# Mutational analysis of a minibinder against RdfA

The target is the rod-determining factor RdfA from Halobacteria.

Target sequence: MTETDSTDASNAPDRTKVGRLIGEYRLDGIGDELERRWTDDSGERDSLRTLADVFNERLLQQAMLDAGMDPIEGEVGNVYRLLTDEEVSRGVRTEIETRLDQEGIDVEDLRKDFVTYQAVRTFLKDVRGASYESNSGSSIERAQSSFARLVGRTTAVVEQKLTQLRSAGKLSIGTFRVRTAVTVYCEDCETQYDVSTLLEEGGCECEAERE

Starting binder sequence: NNIRFFFSLAQLLIPDYRYLKRRGRDASVLRDVLENIRRAAKSMAERGIDREMAEELYRLLDEVLSE

This is the structural model for those sequences.
Amino acid sequence: MTETDSTDASNAPDRTKVGRLIGEYRLDGIGDELERRWTDDSGERDSLRTLADVFNERLLQQAMLDAGMDPIEGEVGNVYRLLTDEEVSRGVRTEIETRLDQEGIDVEDLRKDFVTYQAVRTFLKDVRGASYESNSGSSIERAQSSFARLVGRTTAVVEQKLTQLRSAGKLSIGTFRVRTAVTVYCEDCETQYDVSTLLEEGGCECEAERE
Amino acid sequence: NNIRFFFSLAQLLIPDYRYLKRRGRDASVLRDVLENIRRAAKSMAERGIDREMAEELYRLLDEVLSE
């Protein structure tokens, strides 16, 4: 168990708890998995708390494998839940710990190795250099869709009202089409923008002039 | 042996599960764990892994969980 590469002198990842434990438990590839799950642009990101549980379950799994156990699908999660869930009585948890110790797992050390979401964040930010961008583009797209629906309803109501006035003889107009646009006036740069253009560009010119 | 550990785990949990259930207290965590062990025992029996012990564990948990 002392033959891991975690003692490599050039090894910067070991400066964090998660990075050290990846080496100690030989969890090759989990750093990539945590990063992908946290930064997934497809919309199914895992929270840092979920990732901490994923990592801790992997620590437990490796400890069980090292002890000669062969856990079946879902059994690692069962044991992890019994060790960590607050709804489990202290008596049951103590007995589980004793049984794991009897299998050769140093449960006290394993529990000290369990990480918090903060340790996962530190690893992802400081060792992996990971961040995720907010879905500002998705938020902008949703705003554009919302405004388009509002503009469409406004246009329809105006057309209906003008048609009623024409039919009543109170408005003299031929065949017509209503065009509706929303403009935004930025008081700082004294410039008028079409709202769609403003959203596409992400701002007005006054943000380009630093204060 | 993996099946022996999980048989031992089930035997540990059953009294606490029955106690909580009898008292009308939330037993859902323990029930979920016991159901997962029963499912694993059935899978092991079907695959021929420690068949006799796996079938015994399945029958025990099937009885407990149907109470």
């Amino acid at each position: 168990m002392t033959e891991t590469d975690s003692t490599d002198a050039s090894n910067a990842p070991d400066r964090t708890k998660v990075g050290r434990l990846i080496g100690e438990y030989r969890l090759d590839g989990i750093g990539d998995e945590l990063e992908r799950r946290w930064t997934d642009d497809s919309g199914e990101r895992d929270s840092l708390r979920t990732l901490a549980d994923v990592f801790n379950e992997r620590l437990l799994q490796q400890a069980m494998l090292d002890a000669g156990m062969d856990p079946i699908e879902g059994e690692v999660g069962n044991v992890y839940r019994l060790l960590t869930d607050e709804e489990v009585s202290r008596g049951v948890r103590t007995e589980i710990e004793t049984r794991l110790d009897q299998e050769g797992i140093d449960v006290e050390d394993l529990r000290k190795d369990f990480v918090t979401y903060q340790a996962v964040r530190t690893f992802l930010k400081d060792v992996r250099g990971a961040s995720y961008e907010s879905n500002s583009g998705s938020s902008i797209e949703r705003a554009q869709s919302s405004f388009a629906r509002l503009v469409g309803r406004t246009t329809a109501v105006v057309e209906q009202k003008l048609t009623q006035l024409r039919s009543a003889g109170k408005l003299s107009i031929g065949t017509f089409r209503v065009r509706t646009a929303v403009t935004v006036y930025c008081e700082d740069c004294e410039t008028q923008y079409d709202v769609s253009t403003l959203l596409e560009e992400g701002g007005c010119e006054c943000e380009a002039e630093r204060e | 042996n993996n099946i022996r550990f999980f048989f031992s785990l089930a035997q540990l949990l059953i009294p606490d599960y029955r106690y909580l259930k009898r008292r009308g207290r939330d037993a859902s965590v323990l029930r979920d764990v016991l159901e997962n062990i029963r499912r694993a025992a059935k899978s092991m029996a079907e695959r021929g892994i420690d068949r006799e012990m796996a079938e015994e564990l399945y029958r025990l948990l099937d009885e407990v969980l149907s109470e």

All structures and effects on binding described here are computational predictions, not measurements.

## 1. Mutant N1S/L12I

The starting design is the first reference. Its loop residue Asn1 has no steady target contact, while Leu12, in helix 1, lies against target Glu95 and Ile96. The mutations are predicted to strengthen binding, and this mutant becomes the reference. Ser1 remains free, Ile12 keeps the same partners, and binder Ser8 loses a backbone hydrogen bond to target Arg99. These contacts do not explain the gain.

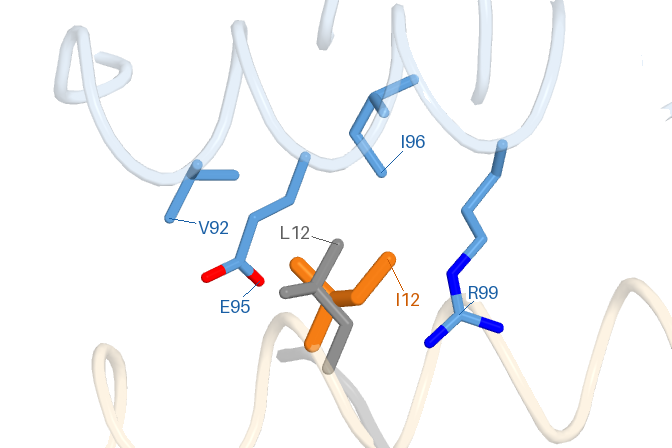
L12I beside target Glu95, Ile96 and Arg99, with the old side chain gray, the new one orange and target residues blue. Dashes in these pictures mark polar contacts in a single prediction; the discussion ignores those that don't recur across predictions.

## 2. Mutant D16E

Binder Asp16, in helix 1, hydrogen-bonds to target Ser89 and touches Val92. Lengthening it is expected to help, and the mutation is carried forward. Glu16 makes the same contacts, leaving the reason unclear.

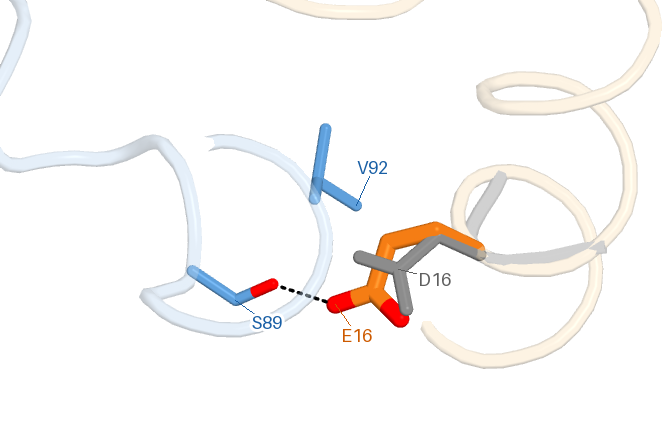
D16E with target Ser89 and Val92.

## 3. Mutant L13Y

Binder Leu13, in helix 1, rests on target Leu82. With tyrosine, the modelled interaction gets much weaker, so the reference stands. Tyr13 cannot be placed reliably. A bulky ring with a polar tip may fit this hydrophobic spot less well than leucine.

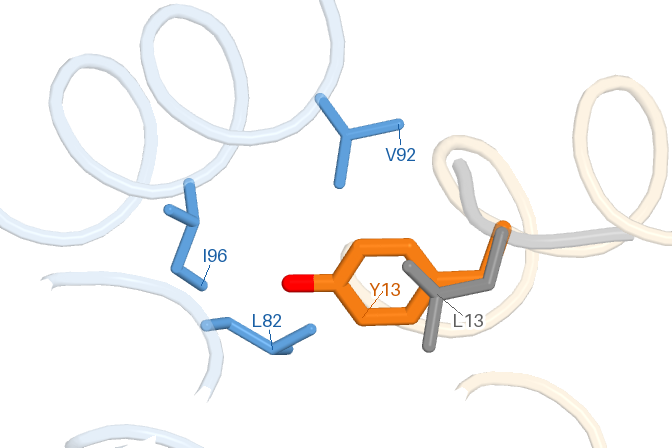
L13Y near target Leu82, Val92 and Ile96.

## 4. Mutant S8E/L30W

Binder Ser8, in helix 1, lies against target Arg99 and hydrogen-bonds to it, while binder Leu30, in helix 2, grazes target Leu82. The pair is predicted to weaken binding greatly and is discarded. Glu8 hardly reaches Arg99 despite their opposite charges, and Trp30 meets target Val88. Binder Ile12 loses target Ile96, and binder Glu16 its bond to target Ser89. The large indole may shift the binder, but neither mutation is tested alone.

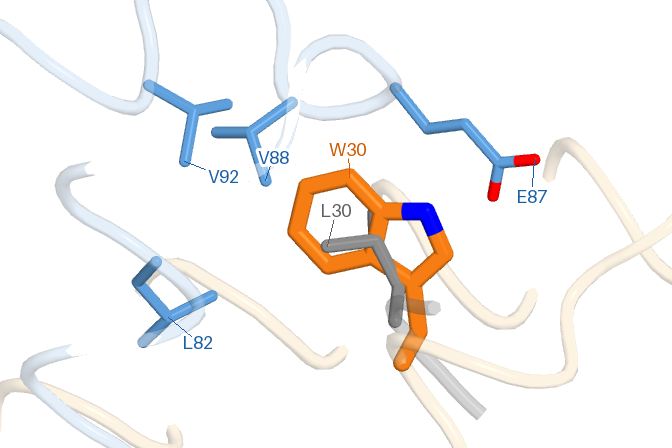
L30W among target Leu82, Glu87, Val88 and Val92.

## 5. Mutant I37L

Binder Ile37, in helix 2, only brushes target Asn78. The modelled interaction gets stronger with leucine, which enters the reference. Leu37 is equally peripheral, but binder Val33 gains a backbone hydrogen bond to Asn78, while binder Glu16 loses its bond to target Ser89. The benefit may come indirectly from how the helix sits.

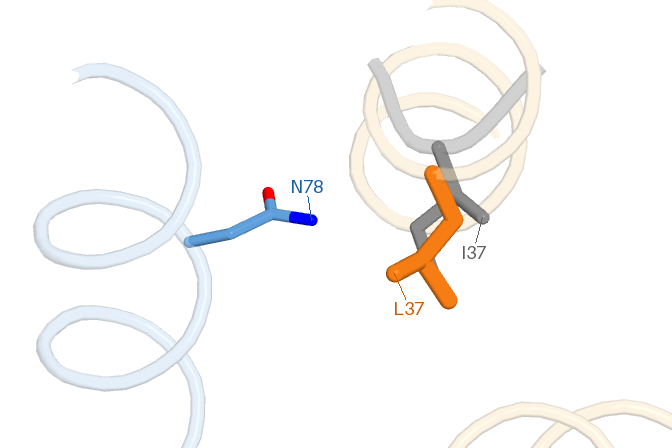
I37L next to target Asn78.

## 6. Mutant D26K/N36S

Binder loop residue Asp26 sits near the like-charged target Glu87. In helix 2, binder Asn36 touches and hydrogen-bonds to target Asn78. Together the mutations are expected to help, and both are kept. Lys26 lies against Glu87, which also bonds to the backbone of binder Ser28 and Val29, and Ser36 preserves the Asn78 bond. Elsewhere in the binder, Glu16 regains its bond, Val33 loses its own, and Met44 leaves target Ile72. Relief of charge repulsion is a plausible contributor.

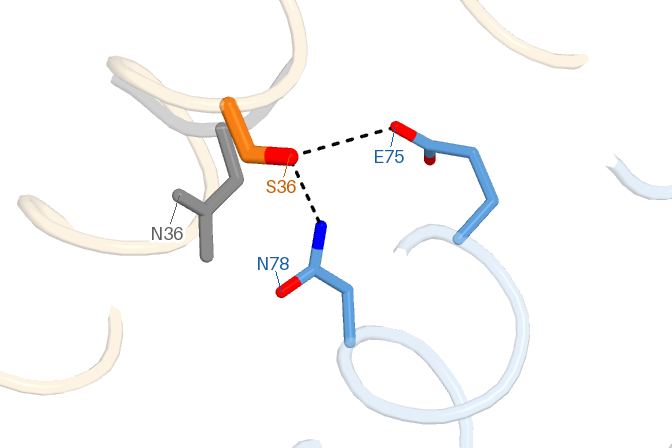
N36S with target Glu75 and Asn78.

## 7. Mutant L13V/E16M

Binder Leu13 contacts target Leu82, and binder Glu16 engages target Ser89 and Val92. This combination is expected to hurt substantially and is dropped. Val13 still reaches Leu82, and Met16 touches Val92 but makes no hydrogen bond to Ser89. An earlier mutant improves while losing that bond, so poorer filling by the shorter valine may matter, although the effects are not separated.

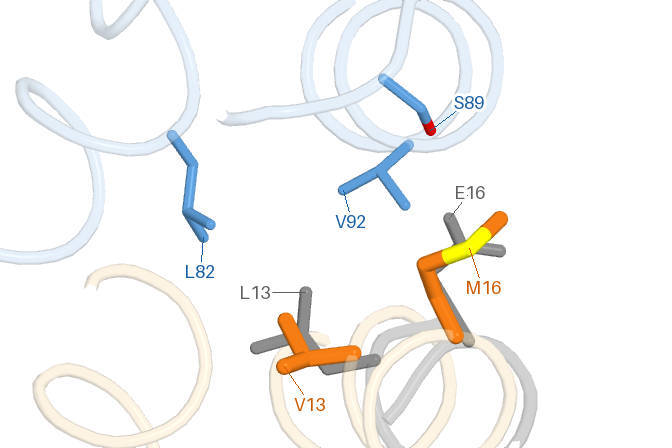
L13V and E16M facing target Leu82, Ser89 and Val92.

## 8. Mutant F6A/L37I

Binder Phe6, in helix 1, leans on target Glu75, whereas binder Leu37 now has no consistent partner. The mutations are predicted to strengthen binding, giving a new reference. Ala6 touches target Ile72 and makes a backbone hydrogen bond to Glu75, and Ile37 skims target Asn78. Binder Asn2 pairs backbones with target Asp70, binder Arg4 forms a salt bridge with target Glu103, and binder Phe5 trades target Val79 for Glu103. Removing the ring may let helix 1 settle closer, though F6A is not tested alone.

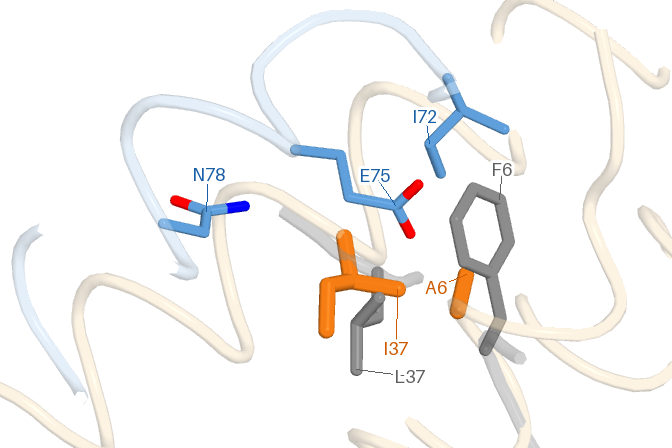
F6A and L37I with target Ile72, Glu75 and Asn78.

## 9. Mutant E16D

Binder Glu16 hydrogen-bonds to target Ser89 and rests on Val92. Restoring aspartate leaves predicted binding about the same, and the reference keeps glutamate. Asp16 holds both contacts, so the earlier advantage of the longer acid seems to depend on the surrounding sequence.

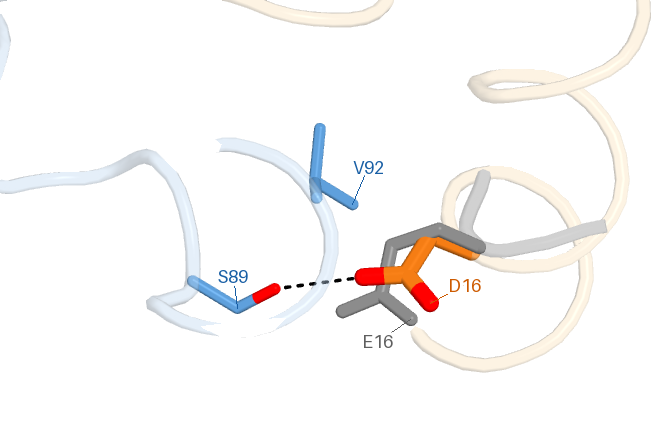
E16D beside target Ser89 and Val92.

## 10. Mutant S1N

Binder Ser1 touches target Ile72 and makes a backbone hydrogen bond to Asp70. The reversion is expected to be neutral and is not adopted. Asn1 also binds Asp70 through its backbone, which may make the side chain unimportant. This points to L12I as the useful part of mutant 1, albeit from a different background.

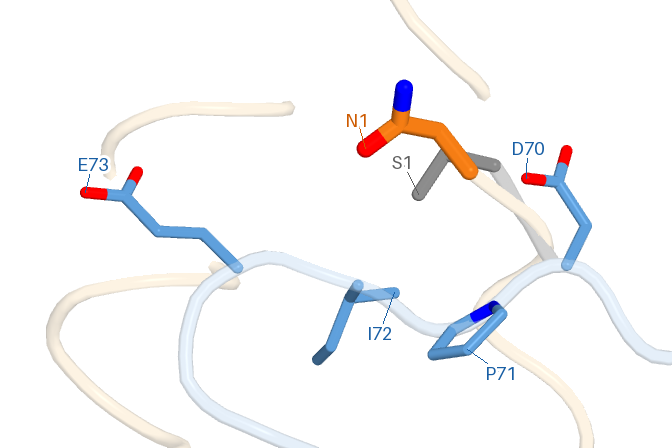
S1N along target Asp70, Pro71, Ile72 and Glu73.

## 11. Mutant A40T

Binder Ala40, in helix 2, sits against target loop residues Ile72 and Glu73. The modelled interaction is essentially unchanged, and alanine stays. Thr40 keeps both partners and hydrogen-bonds to the Glu73 backbone, but binder Ala6 loses Ile72, perhaps offsetting the gain.

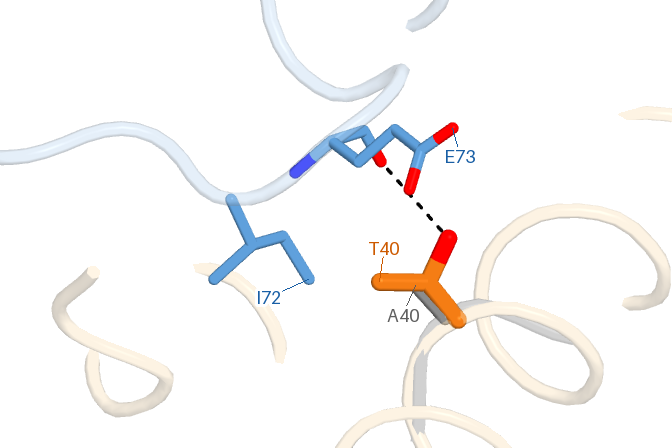
A40T with target Ile72 and Glu73.

## 12. Mutant I12F/S43H

Binder Ile12 contacts target Glu95, Ile96 and Arg99, while binder Ser43, in helix 2, scarcely meets target Glu73. The pair is expected neither to help nor to hurt, so the reference holds. Phe12 exchanges Ile96 for target Val92, and His43 hydrogen-bonds to Glu73. Losses elsewhere, including the salt bridge of binder Arg4, may cancel any benefit.

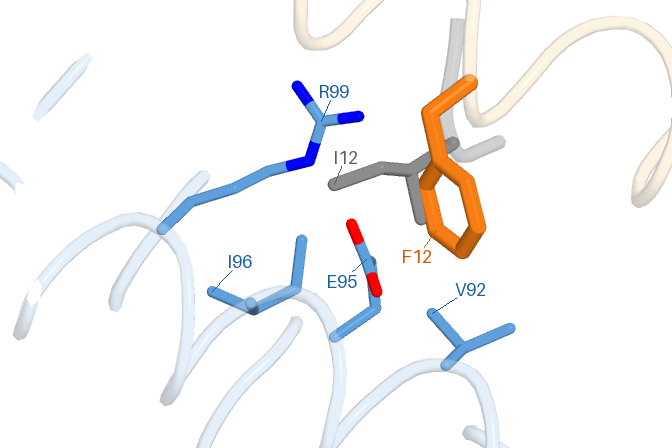
I12F among target Val92, Glu95, Ile96 and Arg99.

## 13. Mutant F5T/L9K

In helix 1, binder Phe5 nestles among target Met69, Glu75, Arg99, Leu100 and Glu103, and binder Leu9 touches target Ile96. The mutations are predicted to weaken binding sharply and are not retained. Thr5 merely grazes Glu75. Lys9 contacts target Val79 and Ile96 and forms a salt bridge with Glu75, while binder Asn2, Arg4 and Ala6 lose polar links. The new charge pair probably cannot repay the lost hydrophobic packing, though either mutation could dominate.

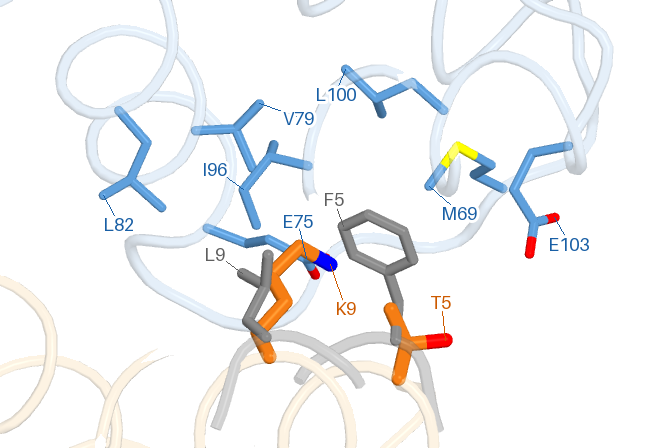
F5T and L9K with target Met69, Glu75, Val79, Ile96 and Leu100.

## 14. Mutant S36N

Binder Ser36 hydrogen-bonds to target Asn78. Predicted binding is similar with asparagine, and serine remains in the reference. Asn36 makes the same bond, although binder Arg4 and Ala40 lose target Glu103 and Glu73, respectively. Either polar residue appears adequate, suggesting that D26K drives the gain in mutant 6.

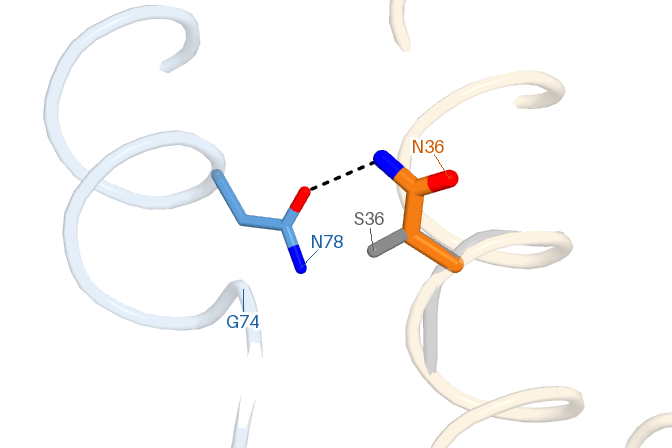
S36N near target Gly74 and Asn78.

## 15. Mutant L13A/V33F

Binder Leu13 and Val33 meet target Leu82 from different helices, and Val33 also touches target Asn78. The modelled interaction gets weaker, and the reference is retained. Ala13 has no stable contact, while Phe33 keeps valine's partners. Binder Arg4, Ala6 and Ser8 lose polar links. Extra bulk at position 33 apparently does not replace the leucine, and may carry its own cost.

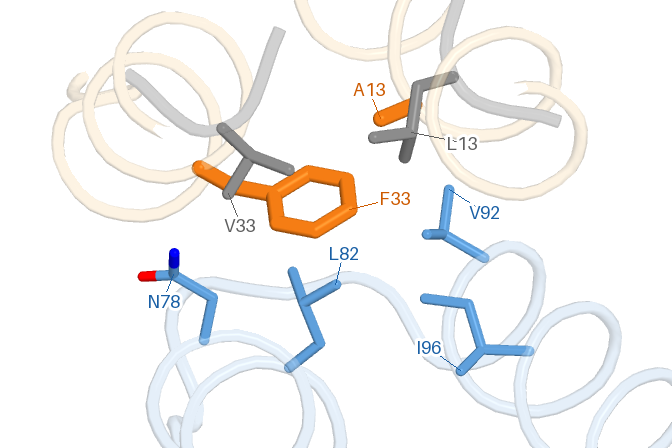
L13A and V33F with target Asn78, Leu82, Val92 and Ile96.

## 16. Mutant N2E/A6G

Binder Asn2 and Ala6 make backbone hydrogen bonds to target Asp70 and Glu75, respectively, and Ala6 also touches target Ile72. No appreciable change in binding is predicted, and neither mutation is kept. Gly6 gives up Ile72, but both backbone bonds survive, which may explain the tolerance.

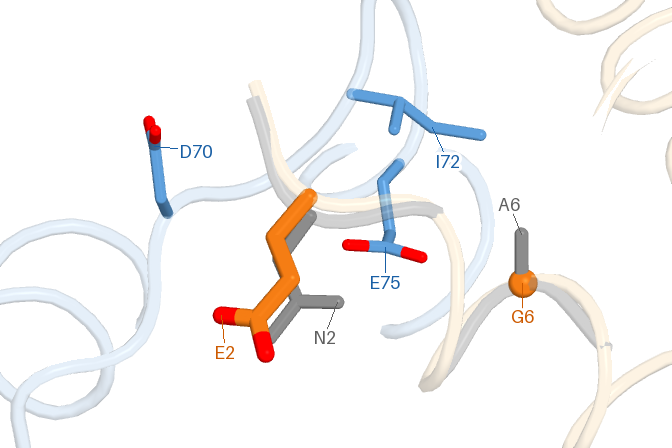
N2E and A6G beside target Asp70, Ile72 and Glu75.

## 17. Mutant Q11E/I37H

Binder Gln11, in helix 1, and Ile37 make only glancing contact with target Arg99 and Asn78, respectively. The modelled interaction stays about as strong, leaving the reference in place. Glu11 forms a salt bridge with Arg99, and His37 hydrogen-bonds to Asn78 while touching target Ile72 and Glu75. Binder Glu16 loses its bond to target Ser89. The cost of stripping water from the new polar groups may balance their contacts.

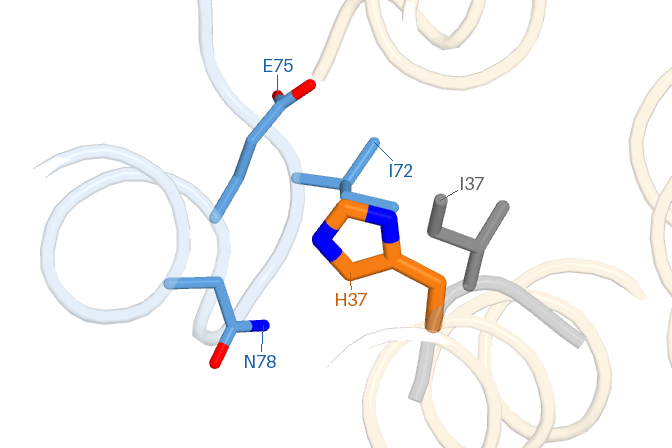
I37H with target Ile72, Glu75 and Asn78.

## Final design and target preferences

Mutant 8 ranks best overall. It carries N1S, F6A, L12I, D16E, D26K and N36S, has a confidently modelled interface, and is predicted to bind far more strongly than the starting design.

Final binder sequence: SNIRFAFSLAQILIPEYRYLKRRGRKASVLRDVLESIRRAAKSMAERGIDREMAEELYRLLDEVLSE

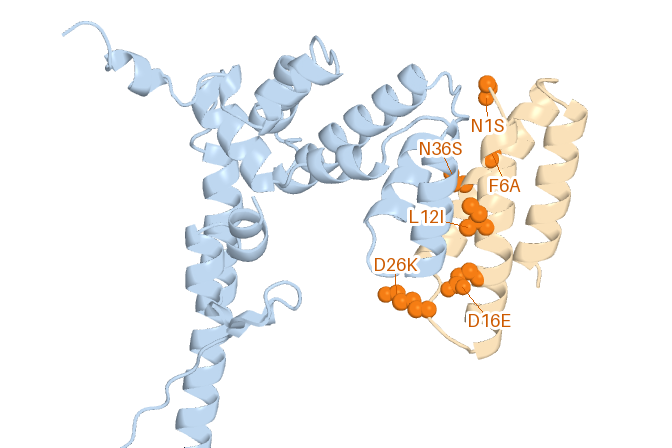
The final complex, with the target pale blue, the binder pale orange and side chains that differ from the start as orange spheres.

The predictions favor a hydrophobic binder face: Phe5 against target Met69 and Leu100, Leu9 and Ile12 against target Ile96, and Leu13 and Val33 against target Leu82. A small residue at binder position 6 appears to suit the backbone bonding to target Asp70 and Glu75.

Around this core, they favor lysine over aspartate at position 26, opposite target Glu87, either acid at 16 for target Ser89, and serine or asparagine at 36 for target Asn78. Binder Ser8 bonds to target Arg99, and binder Val29 and Asp32, both untested, engage target Arg81. Mutants adding polar contacts at positions 11, 37, 40 or 43 bring no predicted gain.

The predictions argue against replacing binder Leu13, since every mutant that does so fares worse, although only tyrosine is tested alone. They also disfavor making positions 5 and 9 polar together, and combining glutamate at 8 with tryptophan at 30.